Side-chain variants of a helical minibinder against a DUF222 protein

The target is a DUF222 domain-containing protein from the bacterial candidate phyla, possibly one domain of the full protein: MQNSSSDRDVDRLGDEIAELSAHLDAATARLLDLIREFDARAGWNTGFRSCAAWLSWRVGFAPGAAREHVRVARALGTLPRLSQALARGELSYAKVRELTRVATPETEERLLAVGRAGTAEHVERQRDVGRTRHGAGRAAGRARGRLHAGKMLQEELHAGPRRKPRVEAGRPAGGAWAPS

The starting design is a minibinder of 68 residues: EDLTPVEEAEGAVERLIAILKAEFAQLAKGKSPGRKRAIKKFEDEAVQILKDVARVVKKKQAEIDAAA

Structure prediction before any mutation:
């Protein structure tokens, strides 16, 4: 019934939305790094009562969003794996925000595996990491069993169709997205 | 409006579970029944890990409250 070129165009639009969303998450990671450093240097202490107040004024965040950005920025300072996952577009900001409410350095790796477990990119990232790998370290990590649920999921999903946006970690939001 | 550590953790776990279930539902679309069962099993394991984290927070808070 729905096999017109309009359906293909809508599917492409959905793929573009997913790709841009992942790049926005990566850009958010850099923003949070800047906020953390700015806050650590008290850059807002030029007449504002808090980093969040400065963000609301300078950047236009609503007050709640500003406070949350500062909270997450501070939390990621001690959660480098979550920070890296966000920077690579592997986890959404929404997931990272919630994970920072419960993660500690001791639980970070397990919680990261949980956060990744259901993503379509997780299946394809298993293959991509192996291909671009820095090789034995990641294989050894998977073999330790601390990612048992994630490992089983990766193996099961590897056999199925693998269509995901291909987002490389660390790319600026504008650079990787822009057709040039 | 400060939430207690338990309230904050329970809320975060609930929201993370909702996000995770939506993702697993998407992964299950178009899969064979056997694959859907495997995906559900992985979902259940991930959900249990999140619940365990909330339980640890609650236990630690109870220890703090008892010491006060």
């Amino acid at each position: 019934m729905q096999n017109s070129s309009s359906d293909r165009d809508v599917d492409r639009l959905g793929d573009e939305i997913a790709e841009l969303s992942a790049h926005l998450d990566a850009a958010t990671a850099r923003l949070l790094d800047l906020i953390r450093e700015f806050d650590a240097r008290a850059g807002w202490n030029t007449g504002f009562r808090s980093c969040a107040a400065w963000l609301s004024w300078r950047v236009g965040f609503a007050p709640g969003a500003a406070r949350e950005h500062v909270r997450v920025a501070r939390a990621l300072g001690t959660l480098p794996r979550l920070s890296q996952a966000l920077a690579r577009g592997e986890l959404s900001y929404a997931k990272v925000r919630e994970l920072t409410r419960v993660a500690t350095p001791e639980t970070e790796e397990r919680l990261l595996a949980v956060g990744r477990a259901g993503t379509a990119e997780h299946v394809e990232r298993q293959r991509d990491v192996g291909r671009t790998r820095h090789g034995a370290g990641r294989a050894a990590g998977r073999a330790r069993g601390r990612l048992h649920a994630g490992k089983m999921l990766q193996e099961e999903l590897h056999a199925g169709p693998r269509r995901k946006p291909r987002v490389e970690a660390g790319r600026p939001a504008g650079g990787a997205w822009a057709p040039s | 409006e400060d939430l207690t550590p338990v309230e904050e953790a329970e809320g975060a776990v609930e929201r993370l579970i909702a996000i995770l279930k939506a993702e697993f539902a998407q992964l299950a679309k178009g899969k064979s029944p056997g694959r859907k069962r495997a995906i559900k099993k992985f979902e259940d394991e991930a959900v249990q890990i999140l619940k365990d984290v909330a339980r640890v927070v609650k236990k630690k808070q109870a220890e703090i409250d008892a010491a006060a």

The site is largely helical. Its nonpolar side chains include the target's Leu99, Val102, Leu111, Val114 and Ala117, and its charged ones include Lys95, Glu98, Arg101 and Arg110. Target loops add Thr104, Glu106, Gly118, Thr119 and His122. The binder meets this surface with two helices, called helix 1 and helix 2.

All structures and outcomes here are computed rather than measured, with each effect judged by comparing how predicted interfaces score. Each design adds one mutation to the best design so far and is ranked against it.

1. Leu16Gln replaces a leucine on binder helix 1 that rests against the target's Glu98 and Leu99. The design ranks far below the start. The calculation no longer places the binder with confidence, so no new contacts can be described. A polar amide is probably a poor substitute for leucine against Leu99 and the hydrocarbon stem of Glu98.

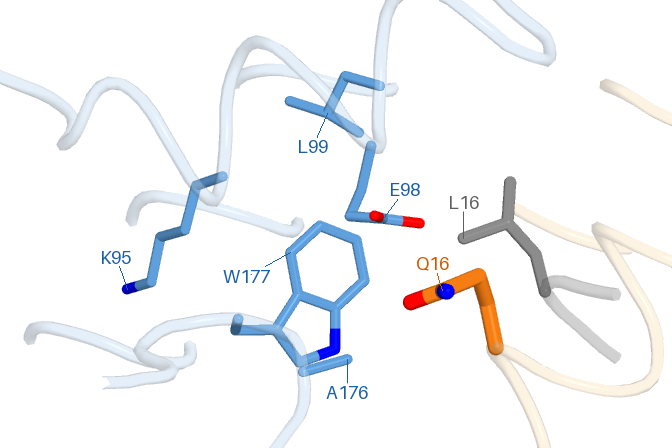
Leu16Gln, with the old side chain in gray, the new one in orange, and target residues including Lys95, Glu98 and Leu99 in blue. Throughout, dashed lines are the polar contacts of just the one model drawn; only those that persist from model to model count as bonds in the text.

2. Leu27Lys changes a residue farther along helix 1, where leucine lies against the target's Gly118. Computed binding goes up sharply, and this becomes the best design so far. The binder shifts, and the lysine still touches Gly118, so the contacts alone do not explain the gain. Lysine may suit a loop edge because its long stem can pack while its charged tip stays in water.

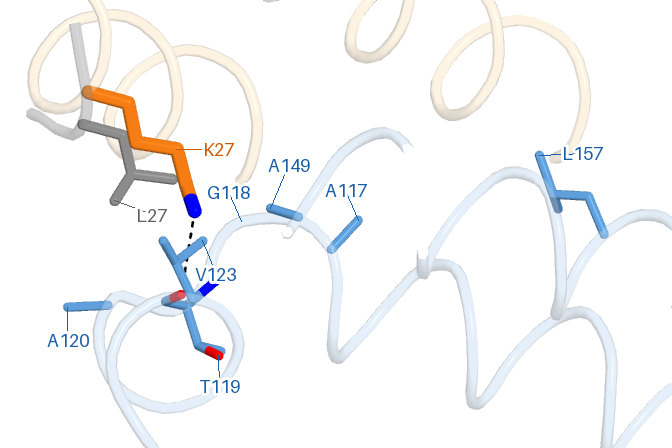
Leu27Lys near target residues Ala117, Gly118, Thr119 and Ala120.

3. Val57Lys, made with Lys27 in place, alters a helix 2 valine that has no consistent contact with the target. The calculation strongly disfavors it and finds no reliable arrangement of the complex. No lost contact accounts for this, though the longer, charged side chain might disturb the binder's own packing or its approach to the target.

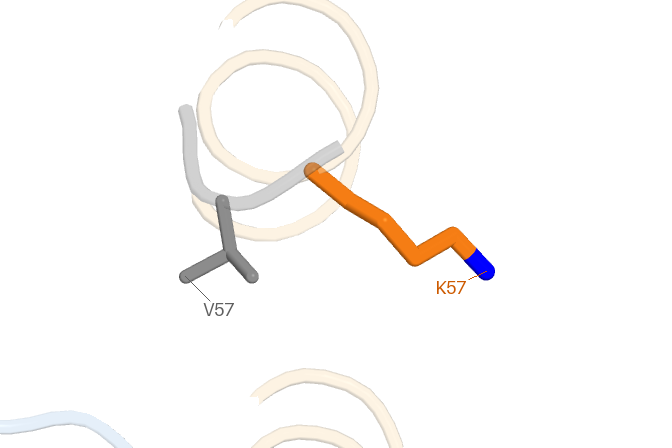
Val57Lys, with the variant superimposed on the earlier design and no target residue near enough to show.

4. Ala46Asn enlarges a helix 2 residue that only grazes the target's Val114. The design ranks higher, and Asn46 is carried forward with Lys27. The asparagine packs against the target's Val114 and Ala117. As the binder shifts, its Phe42 also reaches Ala117, while its Val53 leaves the target's Leu111. The likely benefit is that asparagine fills space that alanine leaves open.

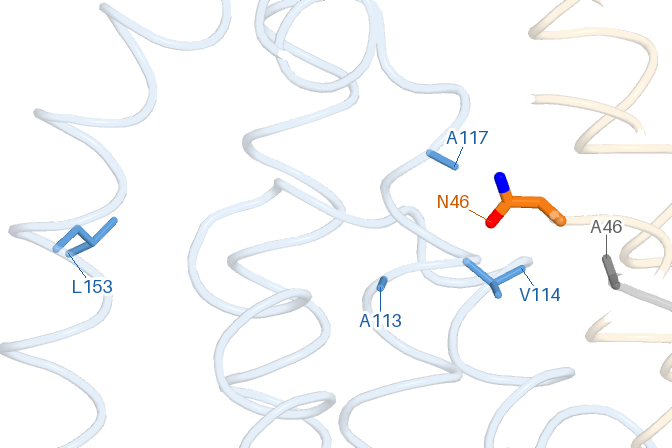
Ala46Asn beside target residues Ala113, Val114 and Ala117.

5. Leu20Phe puts an aromatic ring on helix 1, where leucine makes only light contact with the target's Val114. This design scores far below the best design so far. The ring lies against the target's Val114 and Ala117, and binder Val53 regains the target's Leu111, but binder Ile19 loses the target's Lys95. Added contact need not mean a better fit: the ring may crowd a patch that helix 2 already covers.

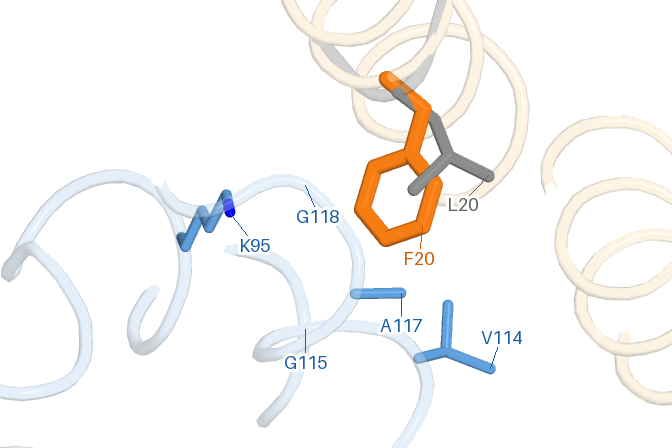
Leu20Phe with target residues Lys95, Val114, Ala117 and Gly118.

6. Asn46Leu exchanges the asparagine lying on the target's Val114 and Ala117 for a nonpolar residue of similar size. Computed binding falls steeply, so Asn46 stays. Leucine keeps only Val114, and the binder shifts. Its Lys27 trades a hydrogen bond to the backbone of the target's Thr119 for one to that of Ala117, and its Val53 meets the target's Thr107 and Leu111. Asparagine's advantage over alanine therefore seems to involve shape or polarity as well as size.

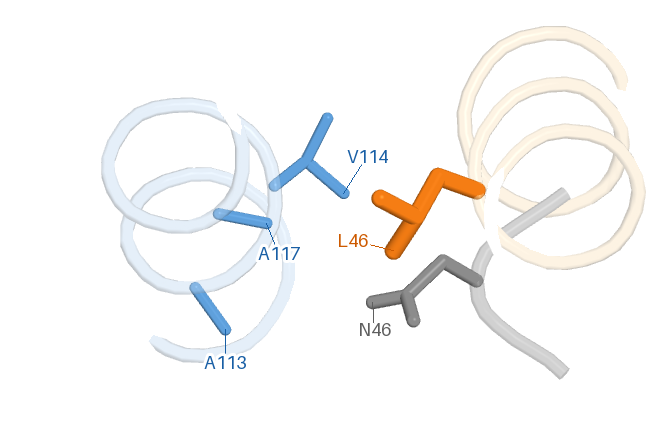
Asn46Leu beside target residues Ala113, Val114 and Ala117.

7. Val53Phe enlarges a helix 2 side chain that sits against the target's Val102. The design ranks worse. The binder adopts a different pose, with the ring on the target's Thr107, Arg110 and Leu111 instead of Val102. The original arrangement probably has too little room for phenylalanine.

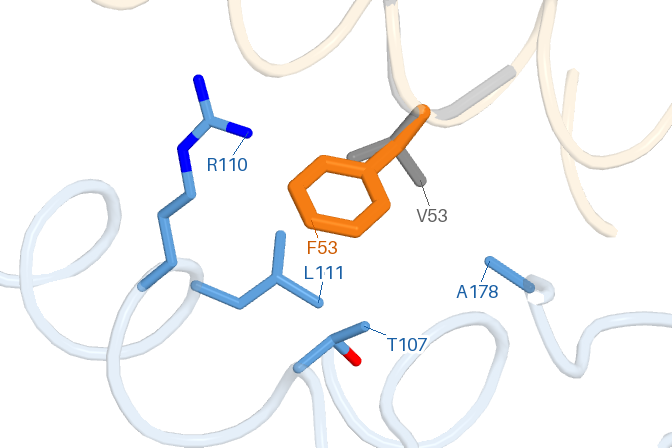
Val53Phe near target residues Thr107, Arg110 and Leu111, with the earlier binder overlaid on the new pose.

8. Arg35Glu reverses the charge of a helix 2 residue that touches the target's Val129. The ranking is essentially unchanged, and Arg35 is retained. Glutamate finds no lasting partner on the target. In the shifted pose, binder Leu16 gains contact with the target's Lys95, and binder Glu8 loses its salt bridge to the target's Arg101. Either these changes offset one another or position 35 contributes little.

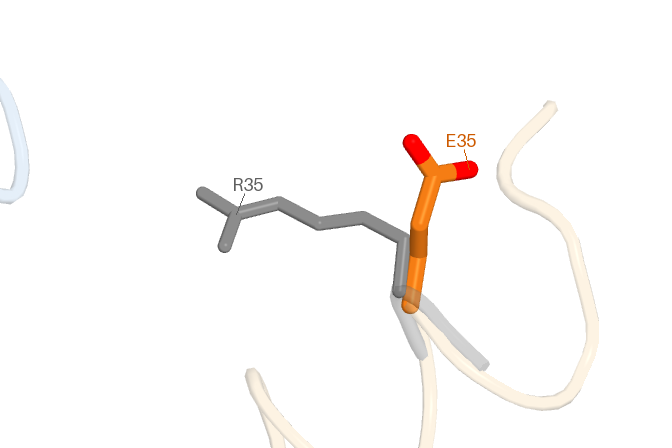
Arg35Glu, with the earlier binder overlaid on the new pose and no target residue near enough to show.

9. Glu23Leu removes a helix 1 glutamate that forms a salt bridge with the target's Lys95 and lies against its Gly118. The design ranks far lower, and the position of the binder becomes uncertain. Leucine cannot pair with the lysine's positive charge, which suggests that the salt bridge helps to hold helix 1 in register.

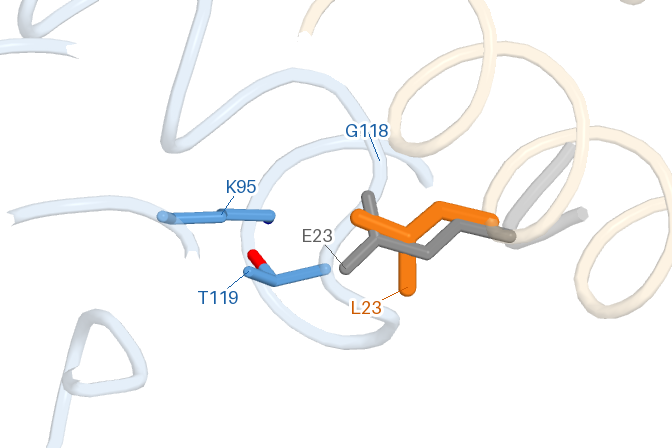
Leu23 of the Glu23Leu variant, superimposed on the earlier design, with target residues Lys95, Gly118 and Thr119.

10. Phe24Ile substitutes a branched aliphatic side chain for the helix 1 ring that covers the target's Ala117 and Gly118. Computed binding goes down. Isoleucine only brushes the target's Gly118 and Val123, and binder Lys27 loses its hydrogen bond to the target's Thr119. The shifted binder brings its Leu20 onto Ala117 and its Lys31 and Arg35 to the target's Glu124, but these contacts do not compensate. Glycine leaves the backbone exposed, and a flat ring probably covers such a surface better.

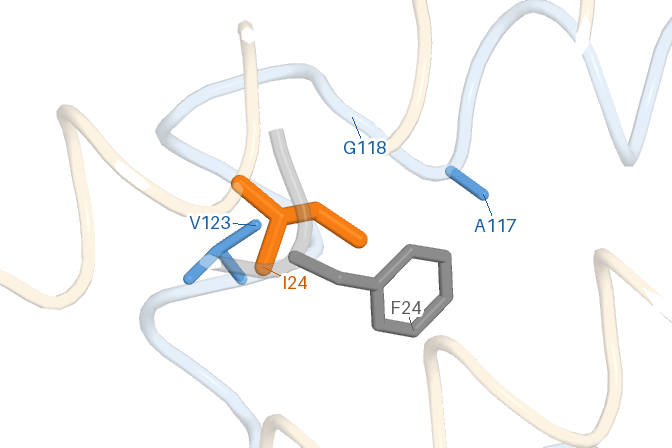
Phe24Ile with target residues Ala117, Gly118 and Val123.

11. Val53Ser places a small polar residue on helix 2, where valine contacts the target's Val102. The mutation is favored by the calculation and joins Lys27 and Asn46 in the best design so far. Serine sits against the target's Leu111. The binder resettles, with its Ala9 and Val13 on Val102 and its Val56 on the target's Thr107, although its Ile19 draws back from the target's Lys95. A smaller side chain plausibly lets the surrounding residues come closer to the target.

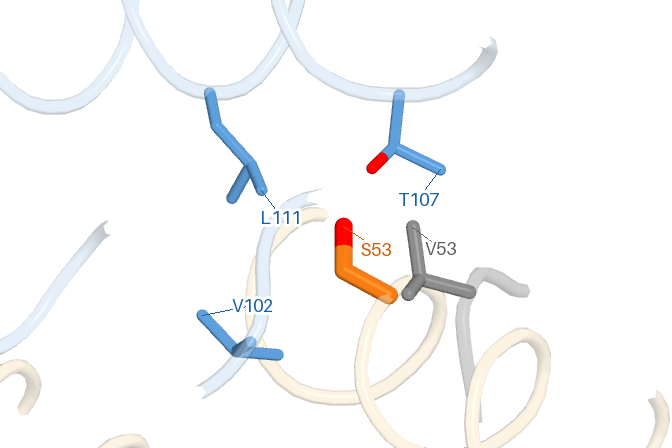
Val53Ser among target residues Val102, Thr107 and Leu111.

12. Ser53Met replaces that serine, which touches the target's Leu111, with a long, flexible, nonpolar residue. The design scores below its parent, and serine is kept. Methionine reaches the target's Thr107 as well as Leu111, but the contacts made by binder Ala9, Val13 and Val56 disappear. Like the phenylalanine result, this suggests that bulk at position 53 props the surfaces apart.

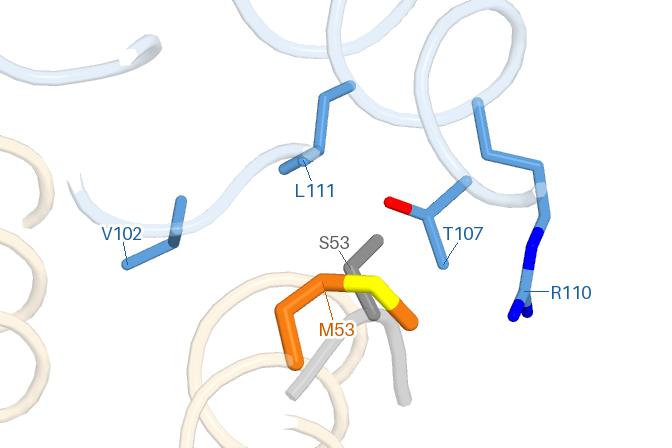
Ser53Met among target residues Val102, Thr107, Arg110 and Leu111.

13. Phe24Leu puts a different aliphatic residue in place of the ring on the target's Ala117 and Gly118. The design ranks lower. Leucine makes only glancing contact with either residue, and binder Val13 slips off the target's Val102. Since neither leucine nor isoleucine matches phenylalanine, hydrophobicity alone appears insufficient here, and the reach and flat face of the ring probably matter.

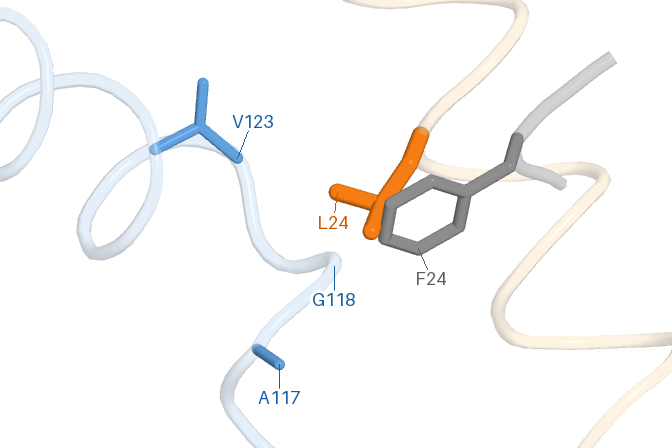
Phe24Leu with target residues Ala117, Gly118 and Val123.

14. Ala9Phe adds a ring early in helix 1, where alanine rests on the target's Val102. Computed binding drops sharply. Phenylalanine contacts the target's Arg101 and Val102, but binder Val13, Ser53 and Val56 lose their respective target partners, Val102, Leu111 and Thr107. The ring seems to act as a wedge, making its own contacts at the expense of both helices.

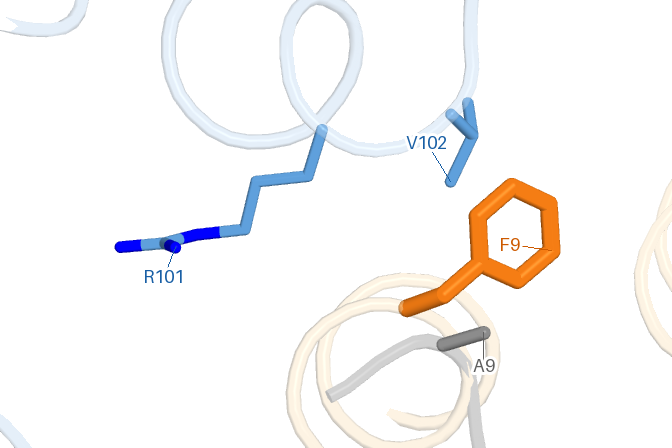
Ala9Phe beside target residues Arg101 and Val102, with the earlier binder overlaid on the new pose.

15. Leu16Asn installs a short amide where leucine packs against the target's Glu98 and Leu99. The design ranks far worse, and no dependable pose emerges. Asparagine is close to leucine in size and glutamine is longer, yet the two fare alike. The shared cause is most likely the loss of nonpolar packing.

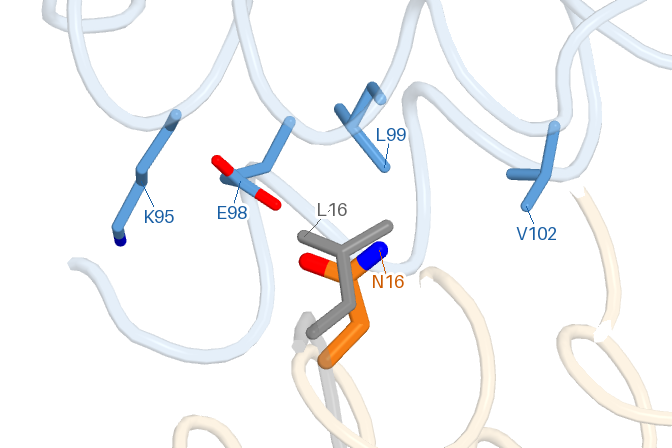
Leu16Asn with target residues Lys95, Glu98, Leu99 and Val102.

16. Glu8Pro replaces the helix 1 glutamate that forms a salt bridge with the target's Arg101. The mutation is strongly disfavored by the calculation. Proline scarcely reaches Arg101, and although binder Glu7 gains a backbone hydrogen bond with that arginine, binder Ala9, Val13 and Val56 lose their packing. Proline removes the charge and also lacks the backbone NH that helices use for hydrogen bonding, so either effect could contribute.

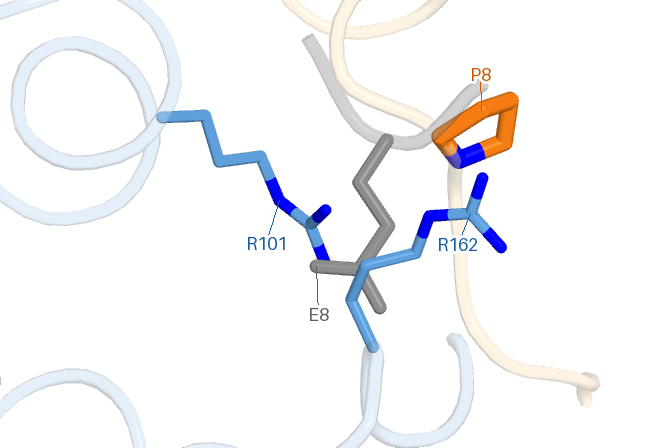
Glu8Pro with target residues Arg101 and Arg162, and the earlier binder overlaid on the new pose.

17. Ile19Tyr changes a helix 1 residue that now only skims the target's Lys95. The design scores below the best design so far. Tyrosine makes only marginal contact with the target's Ala94 and Lys95, while binder Val13 loses the target's Val102 and binder Phe42 loses the target's His122. The larger side chain apparently displaces the binder without finding a snug fit of its own.

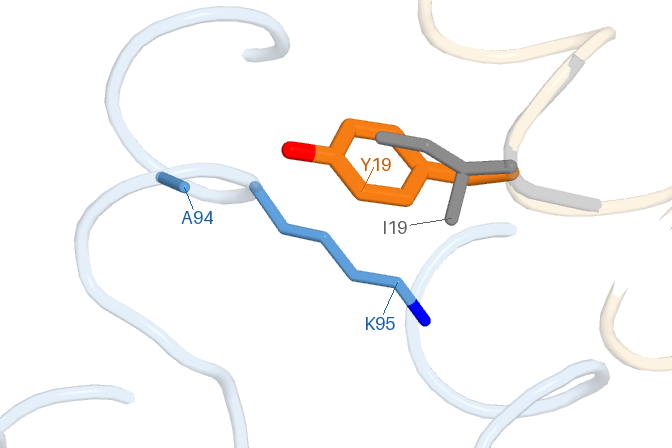
Ile19Tyr near target residues Ala94 and Lys95, with the earlier binder overlaid on the new pose.

The best design overall is design 11, Leu27Lys/Ala46Asn/Val53Ser, which ranks far above the start and has a confidently predicted interface. Its sequence is: EDLTPVEEAEGAVERLIAILKAEFAQKAKGKSPGRKRAIKKFEDENVQILKDSARVVKKKQAEIDAAA

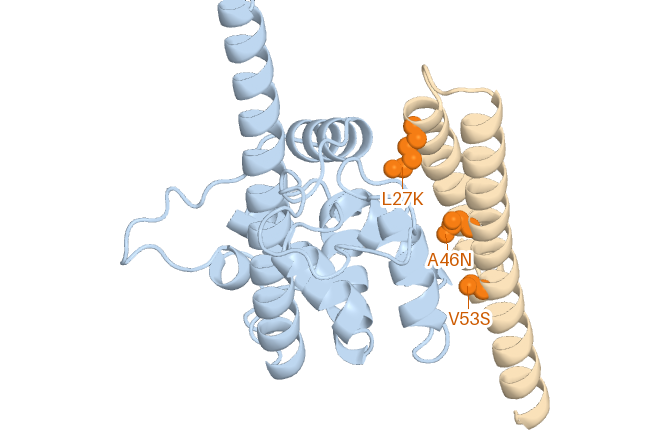
The final complex, with the target in pale blue, the binder in pale orange, and the side chains that differ from the start as orange spheres.

Against this target, the predictions favor close nonpolar packing flanked by complementary charges. On binder helix 1, they favor leucine at position 16 against the target's Glu98 and Leu99, and an aromatic ring at position 24 over its Ala117 and Gly118. Glutamates at binder positions 8 and 23 pair with the target's Arg101 and Lys95. Binder Arg15 pairs with the target's Glu98, although no mutation tests its contribution. Lysine is preferred to leucine at position 27, where the final model shows a hydrogen bond to the backbone of the target's Thr119.

On helix 2, the predictions favor asparagine at position 46 against the target's Val114, and a small residue such as serine at position 53 against its Leu111. Binder Phe42, Ile49, Leu50, Val56 and Val57 extend the modelled packing, and binder Lys60 forms a salt bridge with the target's Glu106.

The calculation disfavors polar amides at position 16, aliphatic replacements at 24, leucine at 23 or 46, lysine at 57 and proline at 8. It also disfavors added bulk at positions 9, 19, 20 and 53, where a large side chain may reach more of the target but costs the binder other contacts.